Engineer: A phenylalanine stands out in a serine-rich strand of the target, a DUF3060 domain-containing protein from Actinomadura. How does the starting minibinder meet it?

Target: MQTKTMQISRALPFAAALGLVLAGCGQASLPEAADGTDLRACADADCTVRVGNGAEIPLDDELGMTPVQITISGDEITCKSTDGGGSSFSVSASAKVRSRLQNISIEALGIKGDEAVVKITP

Starting binder: GLVEKIEIVEDEEGTPYLGIYALDKYLEEVMKIIYKLRRRLYPEPGVKIHIKVELVDEERGLAGIYIEFKSRKEAERALKVFEEAFNQ

Structure prediction before any mutation:
């Protein structure tokens, strides 16, 4: 079962959280990436790029973050980085959910197979 | 306020999370506060912090922010920190 499964069952005791029934549009083509696959355009945390699973997005040193490691699995994107204090952070979210990883916001505008178009803002 | 509810939940493997529920339009601000308070949650350096974010009610635009902890005791300590921070 490949959709959102019940990962957190005690606060959500019934499968109706899974029963947020979605007639997901099938995988439409990915939206256009204004910066294509040029990951260096993300250095100032202001970009829209197409990435594959395992991509590393470089950031300028002043952001205090190691390059963002991207994992794409199923309908989720996971973004991981380390701060200057040595703590590592990861955030997992589905497409269209704008979330925060340390000093940047990240949204997958679309996920298709093992690729995604991600928008990063400071 | 910014958050509707904060509670401790566990996944099917028994892993404890702190669940923070906020409207999607407040999600970024809530997460900024979480990162600001990280040293109160994880006092030792070099820890791994995993957060999962999902829409839990698409009609309302309600998001769930789930912060993973290694024990329920640590999640309970974090609950107190965030209840103070968000006036819960």
């Amino acid at each position: 079962m490949q959709t959102k499964t019940m990962q957190i069952s005690r606060a959500l005791p019934f499968a109706a959280a899974l029963g947020l029934v979605l007639a997901g549009c099938g995988q439409a083509s990915l939206p256009e990436a204004a910066d294509g696959t040029d990951l260096r355009a993300c250095a100032d945390a202001d970009c829209t790029v197409r990435v594959g699973n395992g991509a590393e997005i470089p950031l300028d040193d002043e952001l205090g973050m190691t390059p963002v490691q991207i994992t794409i699995s199923g309908d989720e994107i996971t973004c991981k980085s380390t701060d200057g204090g040595g703590s590592s952070f990861s955030v997992s979210a589905s497409a269209k959910v704008r979330s925060r990883l340390q000093n940047i916001s990240i949204e997958a505008l679309g996920i298709k197979g093992d690729e995604a178009v991600v928008k990063i803002t400071p | 306020g910014l958050v509707e509810k904060i509670e401790i939940v566990e996944d099917e493997e028994g892993t404890p999370y702190l669940g923070i529920y906020a409207l999607d339009k407040y999600l970024e601000e809530v997460m900024k506060i979480i990162y600001k308070l990280r040293r109160r949650l994880y006092p030792e350096p070099g820890v791994k912090i995993h957060i999962k974010v999902e829409l839990v009610d698409e009609e309302r635009g309600l998001a769930g922010i789930y912060i993973e902890f290694k024990s329920r005791k640590e999640a309970e300590r974090a609950l107190k920190v965030f209840e103070e921070a968000f006036n819960q």

Analyst: All structures and outcomes here are computed, and no experiment supports what they say about binding. That residue is target F89, contacted by Y35 and R38 from the binder's first helix. The binder's third strand pairs with the backbone of target S88, S90 and S92.

Engineer: What does K48E/I51H do in that third strand?

Analyst: Binder K48 grazes target S88, and I51 pairs with S90 and S92. The variant ranks lower than the start. E48 gains a salt bridge to target K80 and H51 contacts V91, but the binder shifts and its V47 unpairs from S88. Histidine may be too polar beside V91, though neither mutation is isolated.

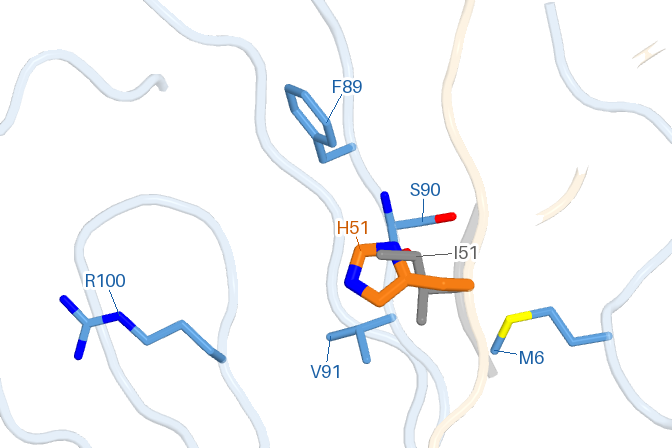
I51H near target F89, S90 and V91, with the old side chain gray, the new one orange and target residues blue. Each close-up shows one of several predicted models, with close polar atoms joined by dashes; the text counts only contacts that most of the models share.

Engineer: And H50N, on the same strand?

Analyst: H50 hydrogen-bonds to target S90. Predicted affinity rises, making this the running best. N50 only brushes S90 in this model, so the contacts don't explain the gain.

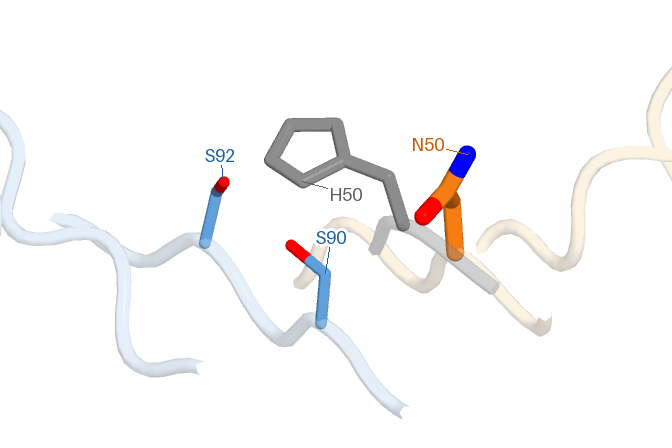
H50N beside target S90 and S92.

Engineer: What about I51E/V53S?

Analyst: Both pair with the target strand, and V53 also rests against target V97 and S99. The modelled interface deteriorates sharply. Backbone pairing survives, but binder E28 loses its bonds to target R98, R100 and S105. Placing charged or polar groups beside the target's valines probably costs too much lost hydration.

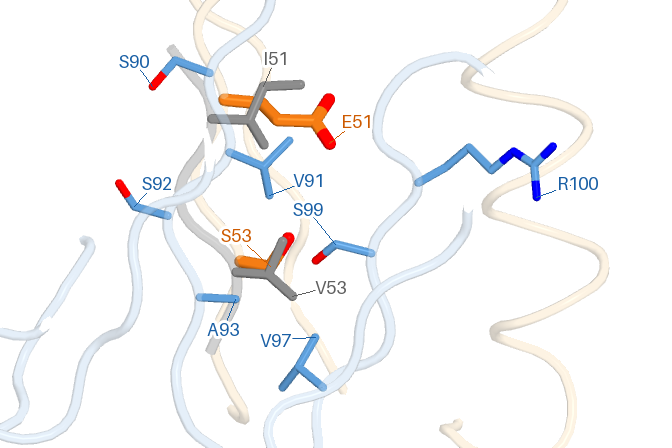
I51E/V53S among target V91, S92, A93 and V97.

Engineer: How does Y35Q/K80T fare?

Analyst: Y35 lies against target F89, R100, L101 and Q102; the binder's own K80, in its second helix, has no lasting contact. Predicted affinity falls. Q35 hydrogen-bonds to the target backbone but no longer nestles against R100 and L101, suggesting that the broad aromatic ring matters.

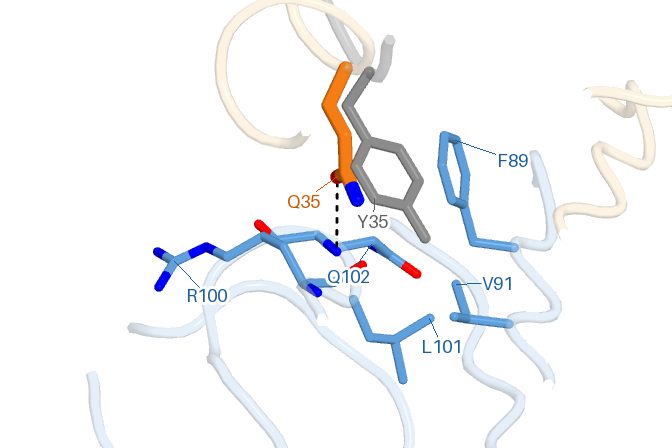
Y35Q with target F89, R100, L101 and Q102.

Engineer: And L55M/L79W?

Analyst: L55, on the third strand, skims target V97, while L79, on the second helix, meets target M1. The ranking is essentially unchanged, and H50N remains the running best. Both replacements keep those contacts, so the extra bulk apparently adds little.

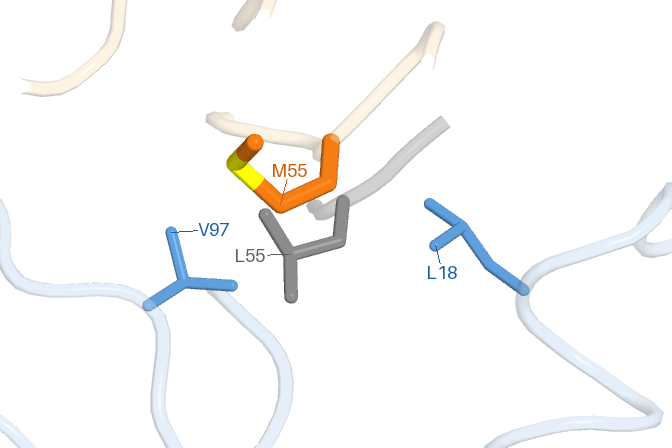
L55M near target L18 and V97.

Engineer: What happens with K48E/A63L?

Analyst: K48 still grazes target S88, and A63, on the fourth strand, makes no persistent contact. The modelled interface improves, and both mutations are carried forward. E48 bridges to target K80, L63 lightly reaches V97 and R98, and binder D24 and L27 engage R98. The new charge pair plausibly helps, which would implicate histidine in the K48E/I51H result, but A63L may share the credit.

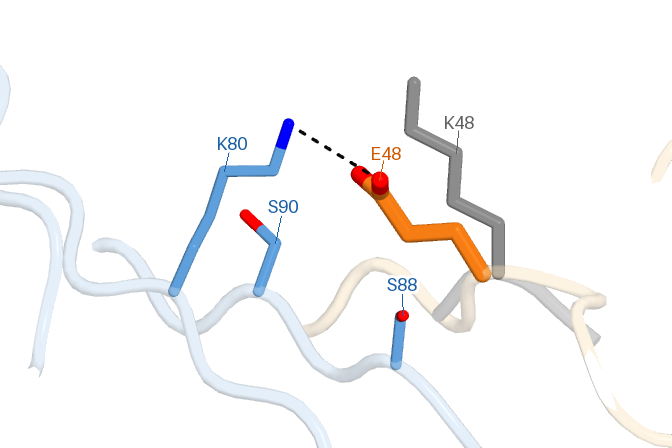
K48E with target K80, S88 and S90.

Engineer: What about L27H/Y66E on top of that?

Analyst: L27, in the first helix, lies along target R98, S99 and R100; Y66, on the fourth strand, covers target M6. This variant ranks lower. H27 retains only S99, E66 loses steady contact, and binder D24 gives up a hydrogen bond to R98. Lost nonpolar contact at either position could be responsible.

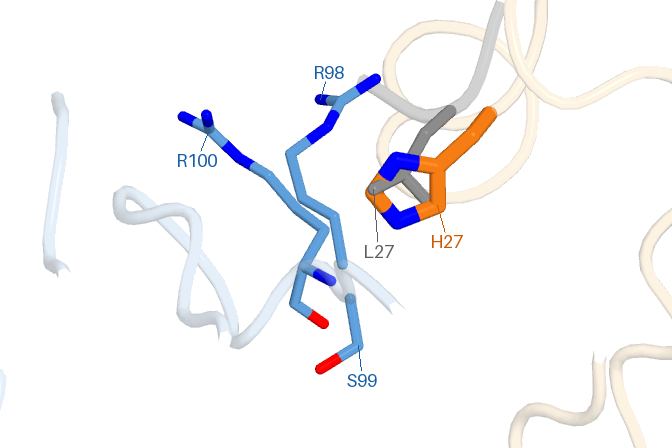
L27H beside target R98, S99 and R100.

Engineer: And I49V/L63H?

Analyst: I49 pairs with target S88 and S90 and leans on F89, while L63 brushes V97 and R98. Predicted affinity holds roughly level, so neither mutation is kept. The replacements make the same contacts, suggesting some latitude at both positions.

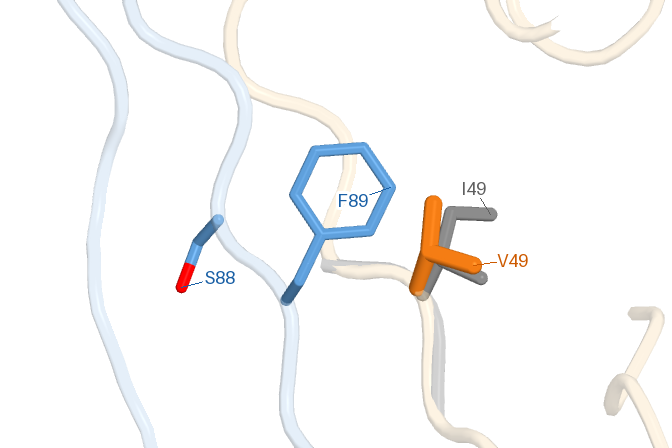
I49V against target S88 and F89.

Engineer: How about R38I/I49T?

Analyst: In the running best, both residues touch target F89, from helix and strand respectively. Predicted affinity rises, and the pair joins the running best. I38 and T49 still flank F89, binder R39 now contacts F89 and bridges to target D83, and binder V47 pairs with S88. The compact, branched side chains may let their neighbours settle closer, though their contributions can't be separated.

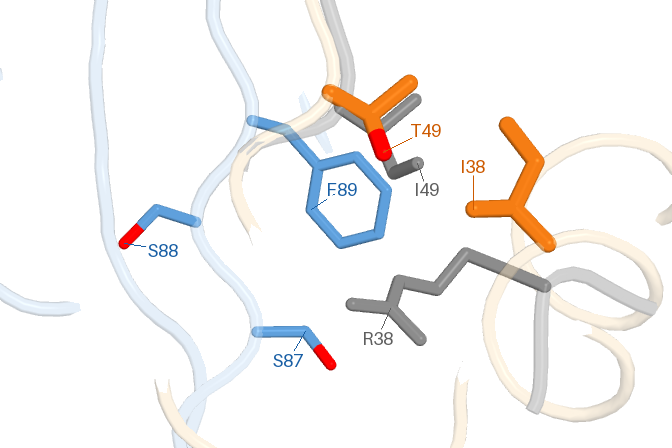
R38I/I49T around target S87, S88 and F89.

Engineer: What does I51L do alone?

Analyst: I51 bonds through its backbone to target S90 and S92. The variant ranks about level, so isoleucine stays. Leucine keeps the pairing and adds contact with V91. Set beside the histidine and glutamate variants, this suggests a preference for nonpolar side chains.

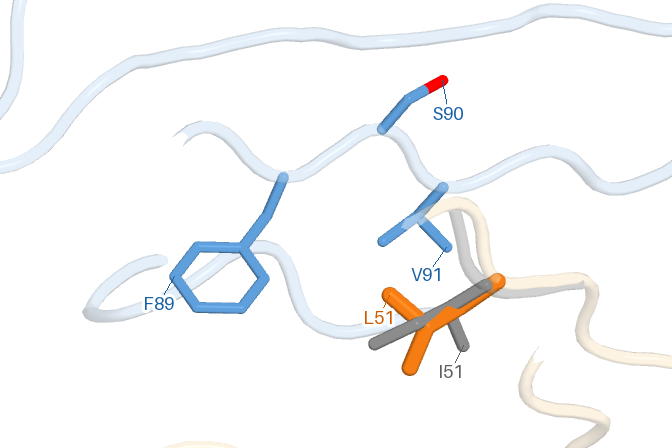
I51L near target F89, S90 and V91.

Engineer: And R39K/R72K?

Analyst: R39 engages target D83 and F89; R72, in the second helix, hydrogen-bonds to target T3. The modelled interface is about as good, and the arginines remain. The lysines reproduce those contacts, so either positive residue seems to serve.

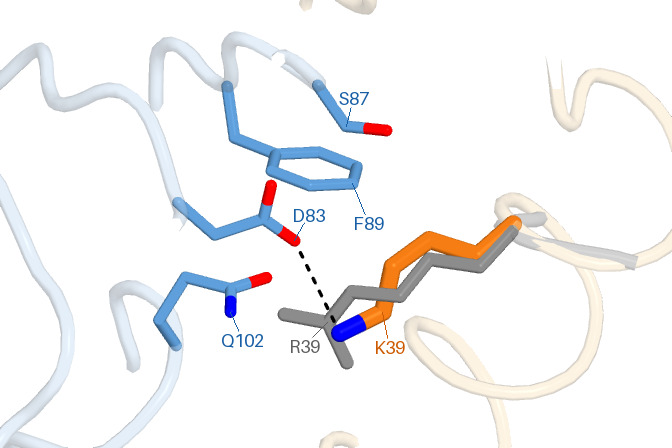
R39K with target D83, S87, F89 and Q102.

Engineer: What about E28N, in the first helix?

Analyst: E28 forms a salt bridge with target R98, touches R100 and hydrogen-bonds to S105. There is little change in predicted affinity, and E28 stays. Asparagine hydrogen-bonds to all three, perhaps compensating for the missing charge.

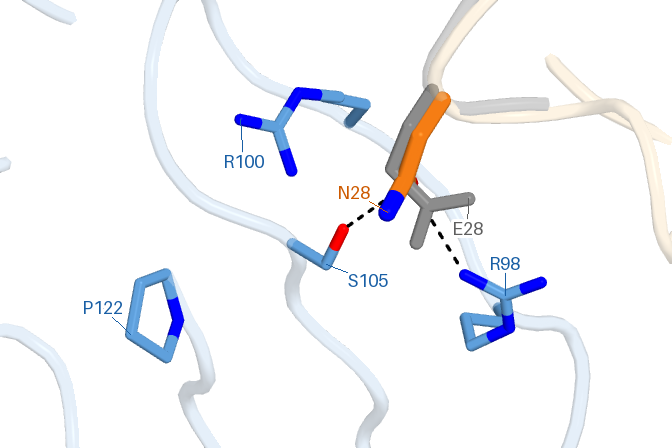
E28N among target R98, R100 and S105.

Engineer: How does M31I/K52A compare?

Analyst: M31, in the first helix, touches target R100. K52, on the third strand, lies against target I8 and S92 and bridges to target E76. The modelled interface deteriorates. I31 still meets R100, but binder Y35 no longer rests against that arginine, and A52 merely grazes S92. Either a branched residue disturbing the helix face or the shortening at 52 could explain it.

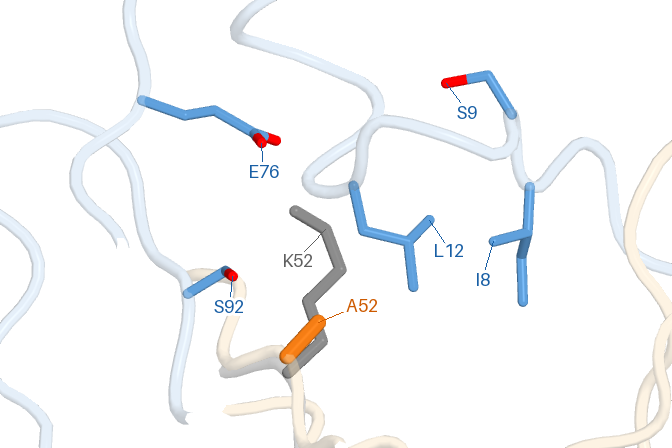
K52A near target I8, E76 and S92.

Engineer: And E13K/L27I?

Analyst: E13, in a loop, bridges to target R10, while L27 runs along R98 to R100. The ranking hardly moves, and the running best stands. Yet the binder shifts, K13 disengages, and I27 only skims R98 and S99. The contacts don't explain why these losses are tolerated, but the result cautions against blaming position 27 alone for L27H/Y66E.

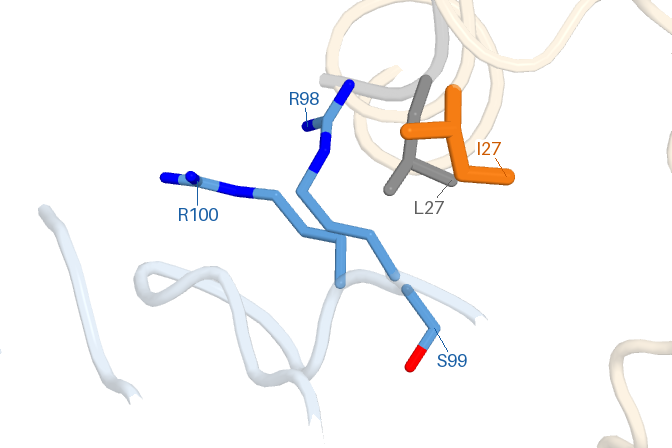
L27I beside target R98, S99 and R100.

Engineer: What about reversing a charge with K52E?

Analyst: K52 has its salt bridge to target E76 and its contacts with I8 and S92. Predicted affinity stays much the same, and lysine is retained. E52 loses those interactions and sits near the like-charged E76. The bridge therefore looks dispensable, so M31I/K52A more likely suffers from M31I or from something particular to alanine, such as its weak preference for strands.

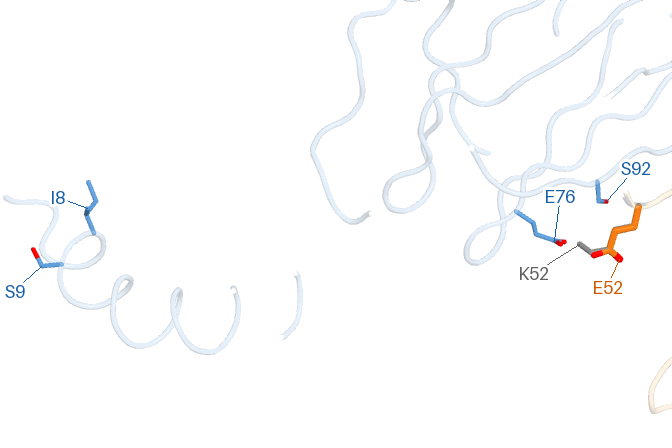
K52E with target I8, S9, E76 and S92.

Engineer: And P45S?

Analyst: P45, in the loop before the third strand, lightly touches target G85 and G86. The variant ranks alongside the running best and isn't adopted. Serine makes equally faint contact, so this position probably contributes little.

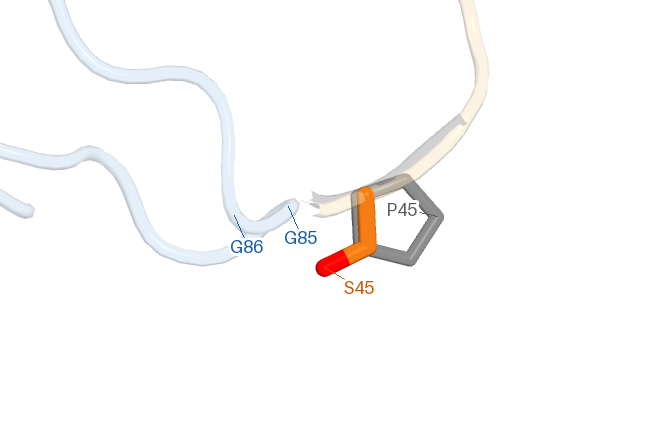
P45S beside target G85 and G86.

Engineer: Which design ranks highest overall?

Analyst: The one carrying R38I/K48E/I49T/H50N/A63L, which ranks far above the start and has a confidently predicted interface.

Its sequence is: GLVEKIEIVEDEEGTPYLGIYALDKYLEEVMKIIYKLIRRLYPEPGVETNIKVELVDEERGLLGIYIEFKSRKEAERALKVFEEAFNQ

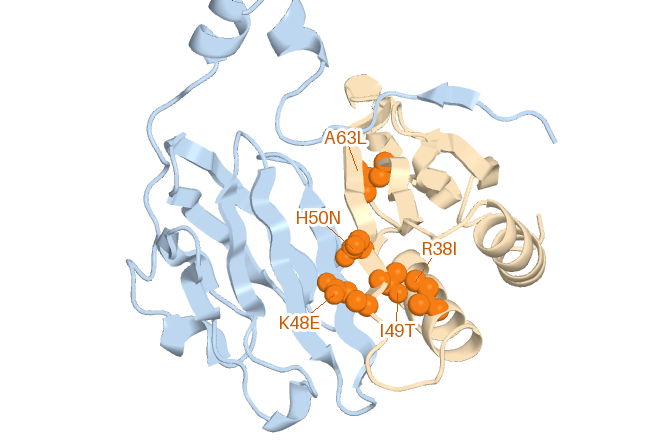
The whole final complex, with the target pale blue, the binder pale orange and side chains that differ from the start as orange spheres.

Engineer: So what does this target want from a binder?

Analyst: The predictions favor a strand whose positions 47, 49, 51 and 53 pair with the backbone of target S88 to S92. Along it, they favor asparagine over histidine at 50, the only gain isolated to one mutation, and apparently nonpolar side chains at 51 and 53. Glutamate at 48, facing target K80, is favored together with leucine at 63.

Around target F89, they favor aromatic Y35, the I38 and T49 combination, and a positive residue at 39 facing target D83. Near target R98 and R100, position 28 can be acidic or a neutral hydrogen bonder, and methionine is the safer choice at 31.

They disfavor polar replacements at 51 and 53 most strongly, and also variants that remove the ring at 35 or 66, although that evidence all comes from paired mutations. Salt bridges from binder 13, 28 and 52 each appear optional, so a charge pair in a model doesn't by itself imply higher predicted affinity.